# Designing a minibinder against COMM domain-containing protein 3

The target is COMM domain-containing protein 3 from Strongyloidea: MRGKGIDLLKELLASGEAPSESEALPLTRKMSEILLYNQKWTPEICSERVATCILVVLTDAARENWPVDLLREVMDSDHPLCNAIAEVHEEIVEELRTVLERVGWDYPELVNLEWSVRNVVQTELLNRISDPVVSFKLHVLPSYQEQWQPIEFHCDVNQFQDLHSKVKDAMNVLEQLKTKGASLR

The starting binder has 69 residues: SEEEKKELAEKFASILNEFQEASSPGFRFSPPSKGSGPSFRSMDEFERAVEEFSEEYARLNREVKRFLQ

The target's site combines a strand surface, including Leu113, Trp115, Val117, Phe136 and Leu138, with a helix running from Val157 to Lys178 and a loop around Tyr107. The binder meets it with two helices joined by a long loop. All structures and binding effects here are predictions, made by evaluating modelled interfaces rather than by experiment.

Each design is built on the baseline, the best design so far, and compared with it. Substitutions are always in the binder, and residues numbered above 69 always belong to the target.

## 1. Ala22→Thr + Leu68→Ser

Ala22, in the binder's first helix, touches the target's Phe153. Leu68, late in the second helix, touches Trp105.

Predicted binding is essentially unchanged, and the starting design remains the baseline. Both new residues keep the same partners, although the binder's Glu63 loses a salt bridge with Lys178. These positions appear to tolerate small polar side chains.

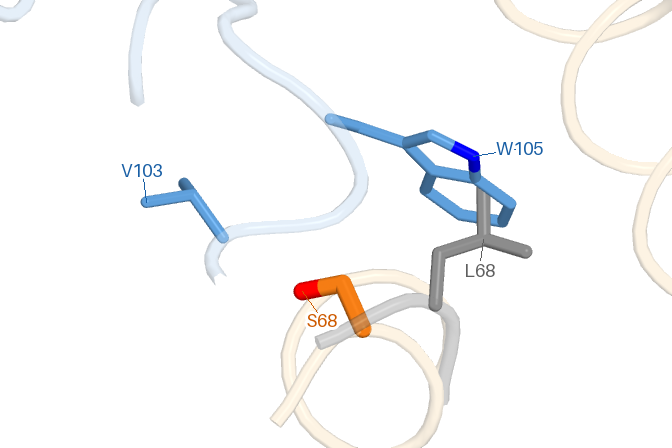
Leu68→Ser beside Val103 and Trp105, with the old side chain in gray, the new one in orange and target residues in blue. Here and below, any dashes link polar atoms that lie close in one sampled model; a bond that most other predictions lack is treated as absent in the text.

## 2. Phe12→Tyr + Phe40→Val

Phe12 in the first helix lies against the target's Tyr107, while Phe40 in the loop covers Val157 and Gln161.

The design ranks about level with the baseline and is not kept. Tyr12 contacts Trp105 instead, and the smaller Val40 retains only Val157. New contacts nearby, including one between binder Leu16 and Pro108, may offset the losses.

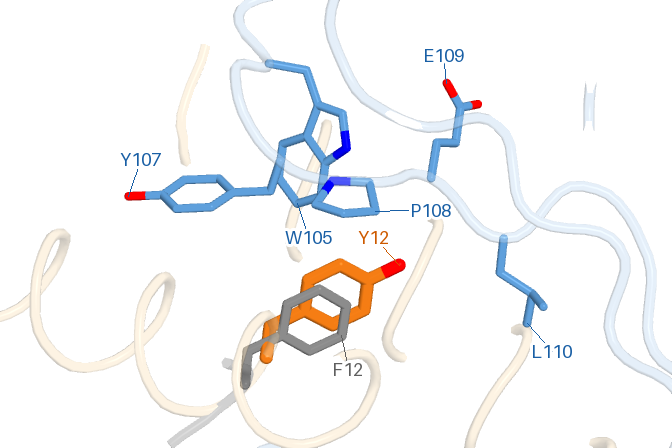
Phe12→Tyr with the target segment from Trp105 to Leu110.

## 3. Met43→Leu + Glu56→Phe

Both positions are in the second helix. Met43 rests on the target's Val117, Asn119 and Pro132, and Glu56 forms a hydrogen bond with His164.

This design ranks worse and is dropped. The modelled placement is too uncertain for new contacts to be assigned. Phenylalanine cannot make glutamate's hydrogen bond, which is a possible cause, but this pair alone cannot show which substitution is responsible.

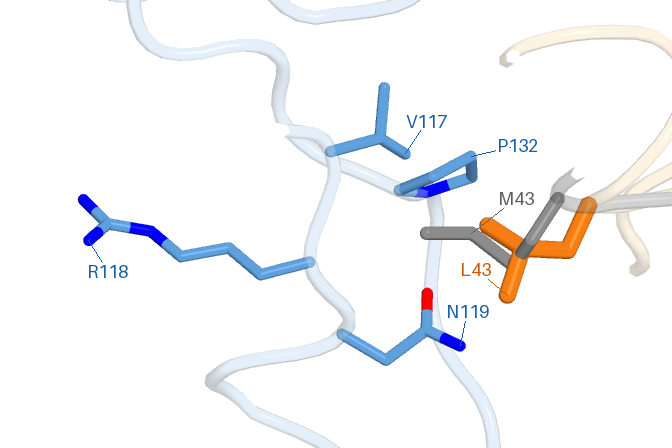
Met43→Leu near the target's Val117, Arg118, Asn119 and Pro132.

## 4. Arg28→Gln

Arg28 lies in the binder's loop and has no persistent partner on the target.

Predicted binding stays much the same, so the baseline stands. Gln28 finds no lasting partner either. The positive charge at this position probably contributes little to the interface.

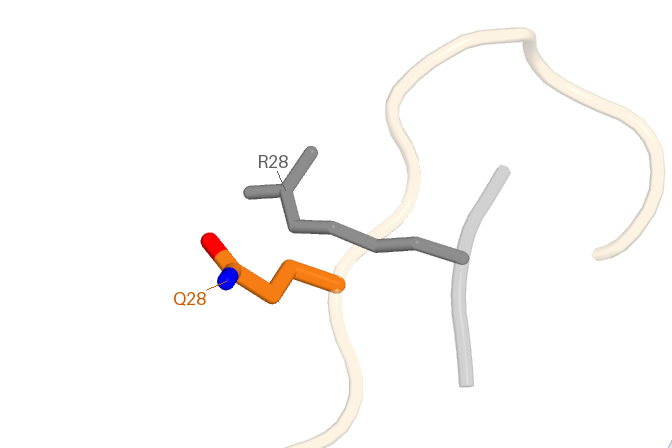
Arg28→Gln, with the old binder overlaid on the new pose and no target residue close enough to draw.

## 5. Glu51→Arg + Asn61→His

In the second helix, Glu51 lies against the target's Trp115 and Asn61 against Leu110.

The design is predicted to bind more tightly and becomes the baseline. His61 keeps Leu110 and adds a hydrogen bond to the backbone of Pro108, plausibly anchoring the helix to that target loop. Arg51 still meets Trp115, and a positive side chain can interact favorably with an aromatic face. Either substitution, or both, could account for the gain.

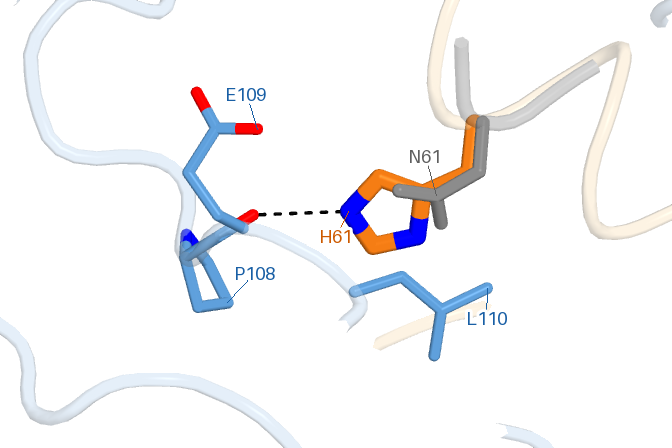
Asn61→His beside the target's Pro108, Glu109 and Leu110.

## 6. Glu18→Ser + Ser54→Trp

Glu18 in the first helix forms a salt bridge with the target's Lys166, though it also sits near the like-charged Asp162. Ser54 in the second helix touches Leu113.

Predicted binding is reduced, and neither substitution is retained. Ser18 trades the salt bridge for a hydrogen bond. Trp54 reaches Leu113, Trp115, Phe136 and Leu138, but more contact need not mean a better fit. The large ring may crowd the strands, or the lost charge pair may be the cost.

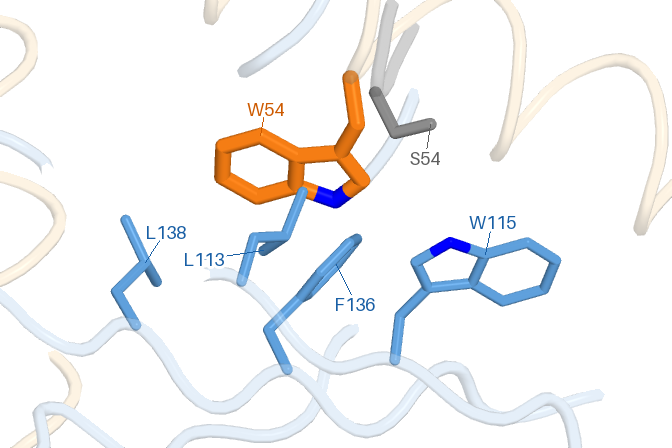
Ser54→Trp among the target's Leu113, Trp115, Phe136 and Leu138.

## 7. Phe40→Tyr + Met43→Thr

Phe40 contacts the target's Val157 and Gln161. Nearby, Met43 spans Val117, Arg118, Asn119 and Pro132.

The ranking hardly moves, leaving design 5 as the baseline. Tyr40 keeps its partners and adds Ile129, while the short Thr43 makes no consistent contact. Either the methionine matters little or the tyrosine compensates for its loss.

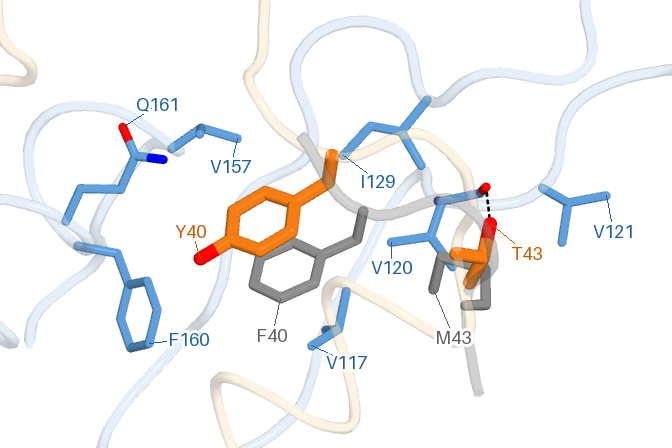
Met43→Thr and Phe40→Tyr with target residues including Val117, Ile129, Val157 and Gln161.

## 8. Lys11→Arg + Lys65→Arg

Lys11 in the first helix touches the target's Ala170 and Val173. Lys65 in the second hydrogen-bonds to the Tyr107 backbone and forms a salt bridge with Glu109.

Predicted to bind more weakly, this design is set aside. Arg11 loses Val173, and Arg65 gains a hydrogen bond to the Pro108 backbone but gives up the salt bridge. Charge is conserved, so arginine's different shape may fit less well at one or both positions.

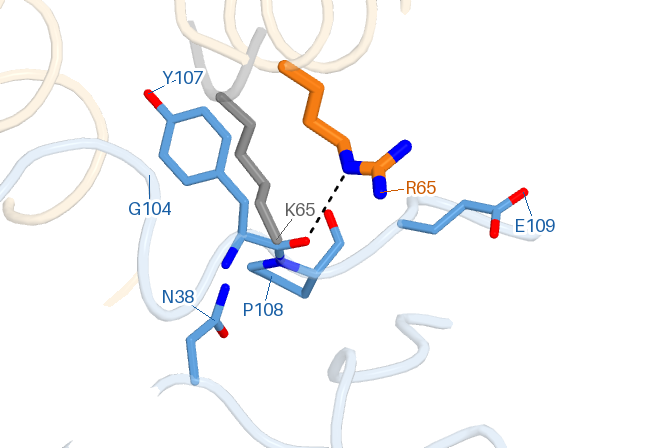
Lys65→Arg near the target's Tyr107, Pro108 and Glu109.

## 9. Gln20→Ile + Pro32→Asn

Gln20 in the first helix only grazes the target's Ile151, and Pro32 in the loop sits against Asn158.

The pair ranks worse and is discarded. Ile20 has no regular partner, and Asn32 merely brushes Gln159. These small contact changes explain little, though removing proline might loosen the loop.

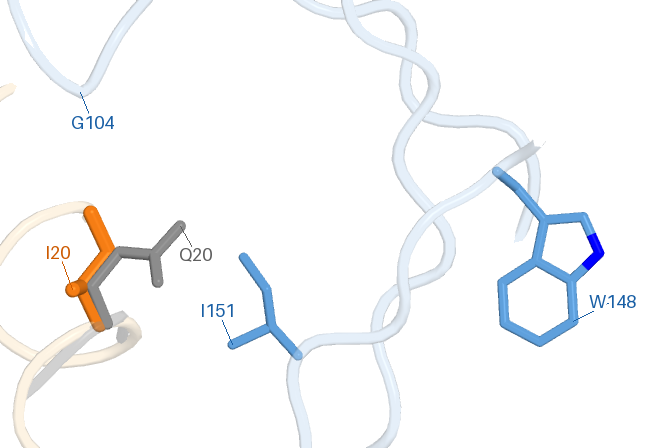
Gln20→Ile with the target's Gly104, Trp148 and Ile151.

## 10. Phe53→Tyr

Phe53, midway along the second helix, is surrounded by the target's Phe136, Phe160, Leu163, His164 and Val167.

The design ranks far worse, so phenylalanine stays. Tyr53 retains only Phe160 and His164, and binder Glu56 loses its hydrogen bond to His164. This lone substitution adds just a hydroxyl group. The largely hydrophobic pocket probably offers it neither room nor a bonding partner, displacing the ring.

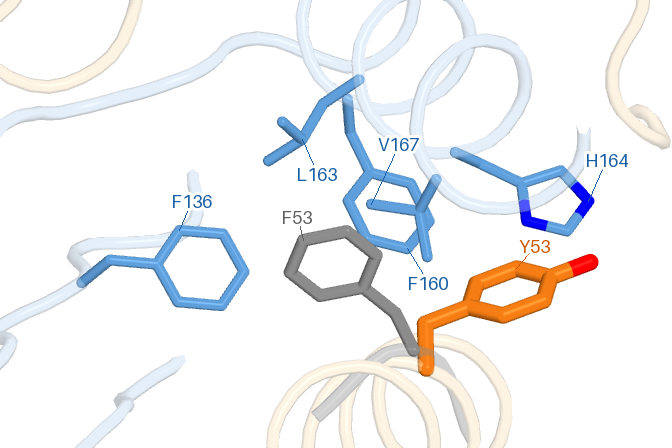
Phe53→Tyr amid the target's Phe136, Phe160, Leu163, His164 and Val167.

## 11. Leu8→Ala + Val50→Ser

Leu8 in the first helix meets the target's Val173, Leu174 and Leu177. Val50 in the second nestles among Trp115, Val117, Val134, Phe136 and Phe160.

Predicted binding is reduced, and the baseline holds. Ala8 just skims Leu177, and Ser50 keeps only Trp115. Both substitutions remove nonpolar surface from hydrophobic patches, a likely cause, though their shares cannot be separated.

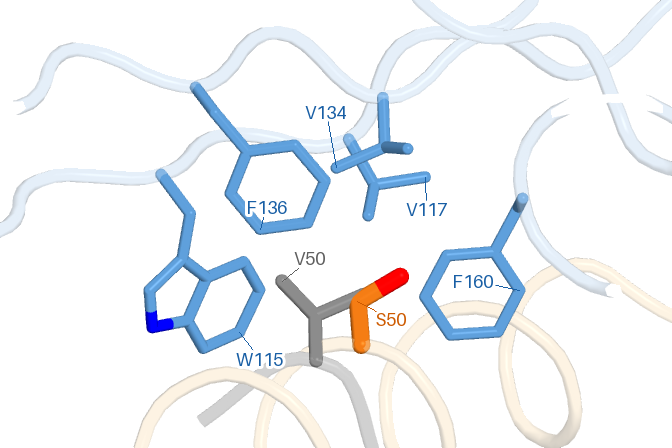
Val50→Ser with the target's Trp115, Val117, Val134, Phe136 and Phe160.

## 12. Glu4→Asp + Met43→Leu

Glu4, near the binder's N-terminus, touches the target's Leu177 and forms a salt bridge with Lys180. Met43 lies along Val117, Arg118, Asn119 and Pro132.

Predicted binding is about the same, and the pair is not adopted. Asp4 preserves the salt bridge, and Leu43 keeps every partner except Arg118. Leucine's apparent acceptability here points to Glu56→Phe as the likelier problem in design 3.

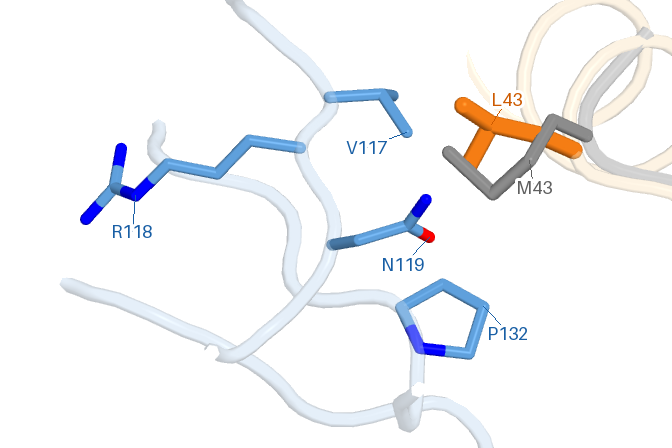
Met43→Leu alongside the target's Val117, Arg118, Asn119 and Pro132.

## 13. Lys11→Asn + Ala49→Val

Lys11 reaches the target's Ala170 and Val173, while Ala49 in the second helix faces Phe160.

This design ranks worse and is not carried forward. Asn11 makes only marginal contact with Val173. Val49 still meets Phe160, but the hydrogen bond between binder Glu56 and His164 disappears. Valine's bulk may shift the helix, or lysine's flexible hydrocarbon chain may be missed, as design 8 also allows.

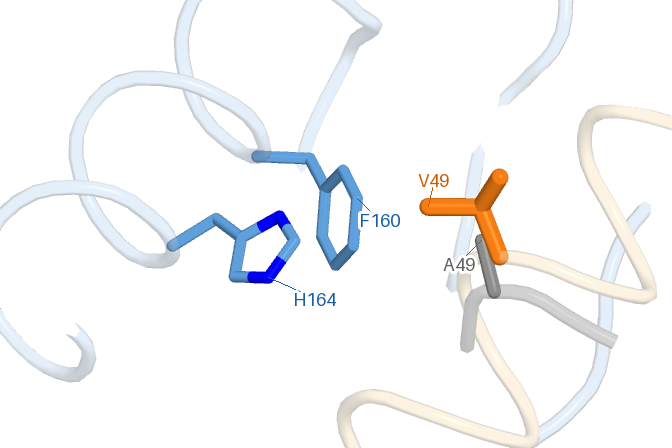
Ala49→Val next to the target's Phe160 and His164.

## 14. Phe40→Tyr + Glu47→Gln

Phe40 rests on the target's Val157 and Gln161, and Glu47 in the second helix touches Trp115.

There is no clear change in rank, and the baseline is retained. Tyr40 keeps both contacts, while Gln47 meets Val117 instead. With designs 2 and 7, this suggests that position 40 is permissive. The hydroxyl disfavored at position 53 seems harmless here.

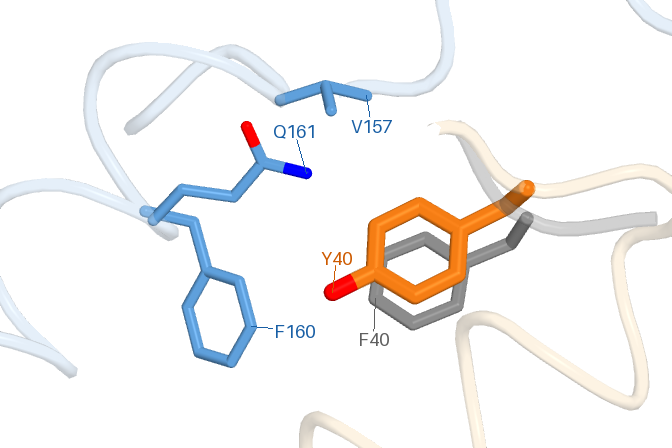
Phe40→Tyr by the target's Val157, Phe160 and Gln161.

## 15. Leu8→Ile + Pro31→Thr

Leu8 contacts the target's Val173, Leu174 and Leu177. Pro31, in the loop, has no consistent target contact.

The design is predicted to bind more weakly and is dropped. Ile8 keeps the same partners and Thr31 gains none, although binder Glu4 loses its salt bridge with Lys180. The contacts offer no clear explanation. Isoleucine's branching may suit the helix less well, or the loop may again miss a proline.

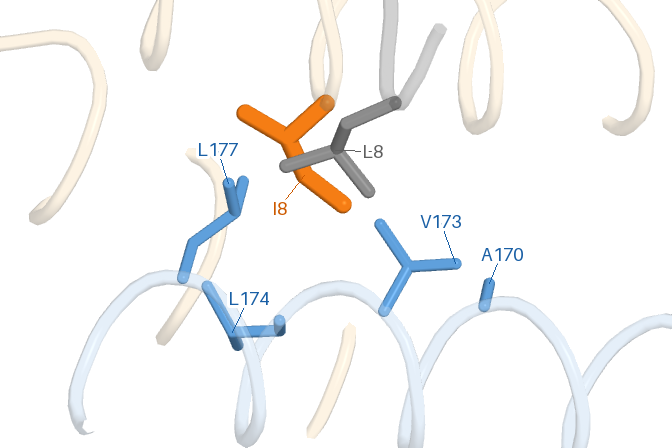
Leu8→Ile facing the target's Ala170, Val173, Leu174 and Leu177.

## 16. Glu4→Leu

Glu4 lies against the target's Leu177 and pairs with the charge of Lys180.

Predicted binding is improved, and this design becomes the baseline. Leu4 gives up the salt bridge but contacts Gln176, Leu177 and Lys180. In the same binder helix, Lys5 now reaches Leu177 and Leu8 reaches Ala170. Since aspartate kept the bridge without benefit in design 12, nonpolar contact here is probably worth more than a charge pair.

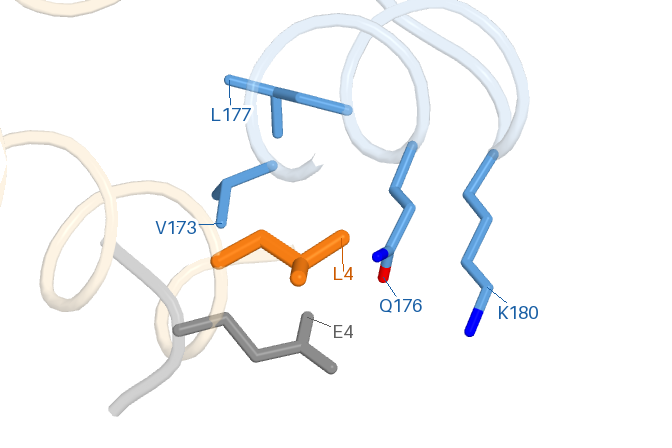
Glu4→Leu with the target's Val173, Gln176, Leu177 and Lys180.

## 17. Leu16→Tyr + Ser54→Ala

Leu16 in the first helix has no sustained target contact in the baseline. Ser54 touches the target's Leu113.

The design ranks better, and both substitutions are carried forward. Tyr16 extends to Tyr107, Pro108 and Ile151, apparently filling space that leucine left open. Ala54 keeps Leu113. Small, nonpolar and helix-favoring, it may suit this spot better than serine or the tryptophan of design 6. Neither substitution is tested alone, so the credit cannot be divided.

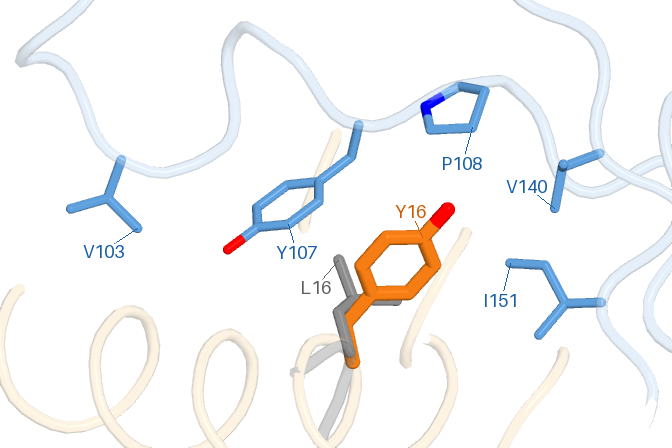
Leu16→Tyr among the target's Val103, Tyr107, Pro108, Val140 and Ile151.

## The final design

Design 17 is the best overall: SEELKKELAEKFASIYNEFQEASSPGFRFSPPSKGSGPSFRSMDEFERAVREFAEEYARLHREVKRFLQ

It carries Glu4→Leu + Leu16→Tyr + Glu51→Arg + Ser54→Ala + Asn61→His. It ranks far better than the starting design, and its interface is predicted with confidence.

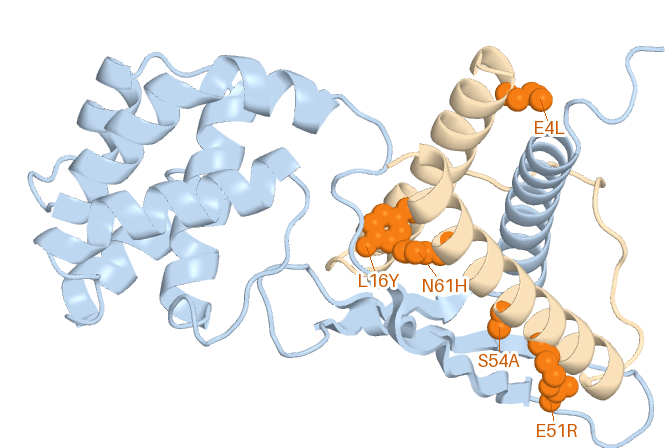
The whole final complex, with the target in pale blue, the binder in pale orange and the side chains that differ from the start as orange spheres.

## What this target wants from a binder

The predictions favor a close-fitting hydrophobic core between the target's strands and helix. Binder Phe53 is the clearest requirement, since even tyrosine is strongly disfavored. Val50 likely supports it, as do Phe19 and Phe46, which are never varied. Small residues at positions 49 and 54 appear preferable to bulkier ones.

Along the target's helix, the predictions favor leucine at binder position 4 and, less certainly, Leu8 and Lys11. Near the target's Tyr107 loop, they favor designs with an aromatic Tyr16 and a hydrogen-bonding His61, and over Trp115, designs with Arg51. Each of these last three is supported only as part of a pair.

Polar contacts probably worth keeping are binder Glu18 with Lys166, Glu56 with His164, and Lys65 with the target loop at Tyr107 to Glu109. Binder positions 12, 22, 28, 40, 43, 47 and 68 tolerate at least modest changes. The predictions argue against adding hydroxyl groups to the core or shrinking its hydrophobic side chains and, more tentatively, against removing the loop prolines at 31 and 32.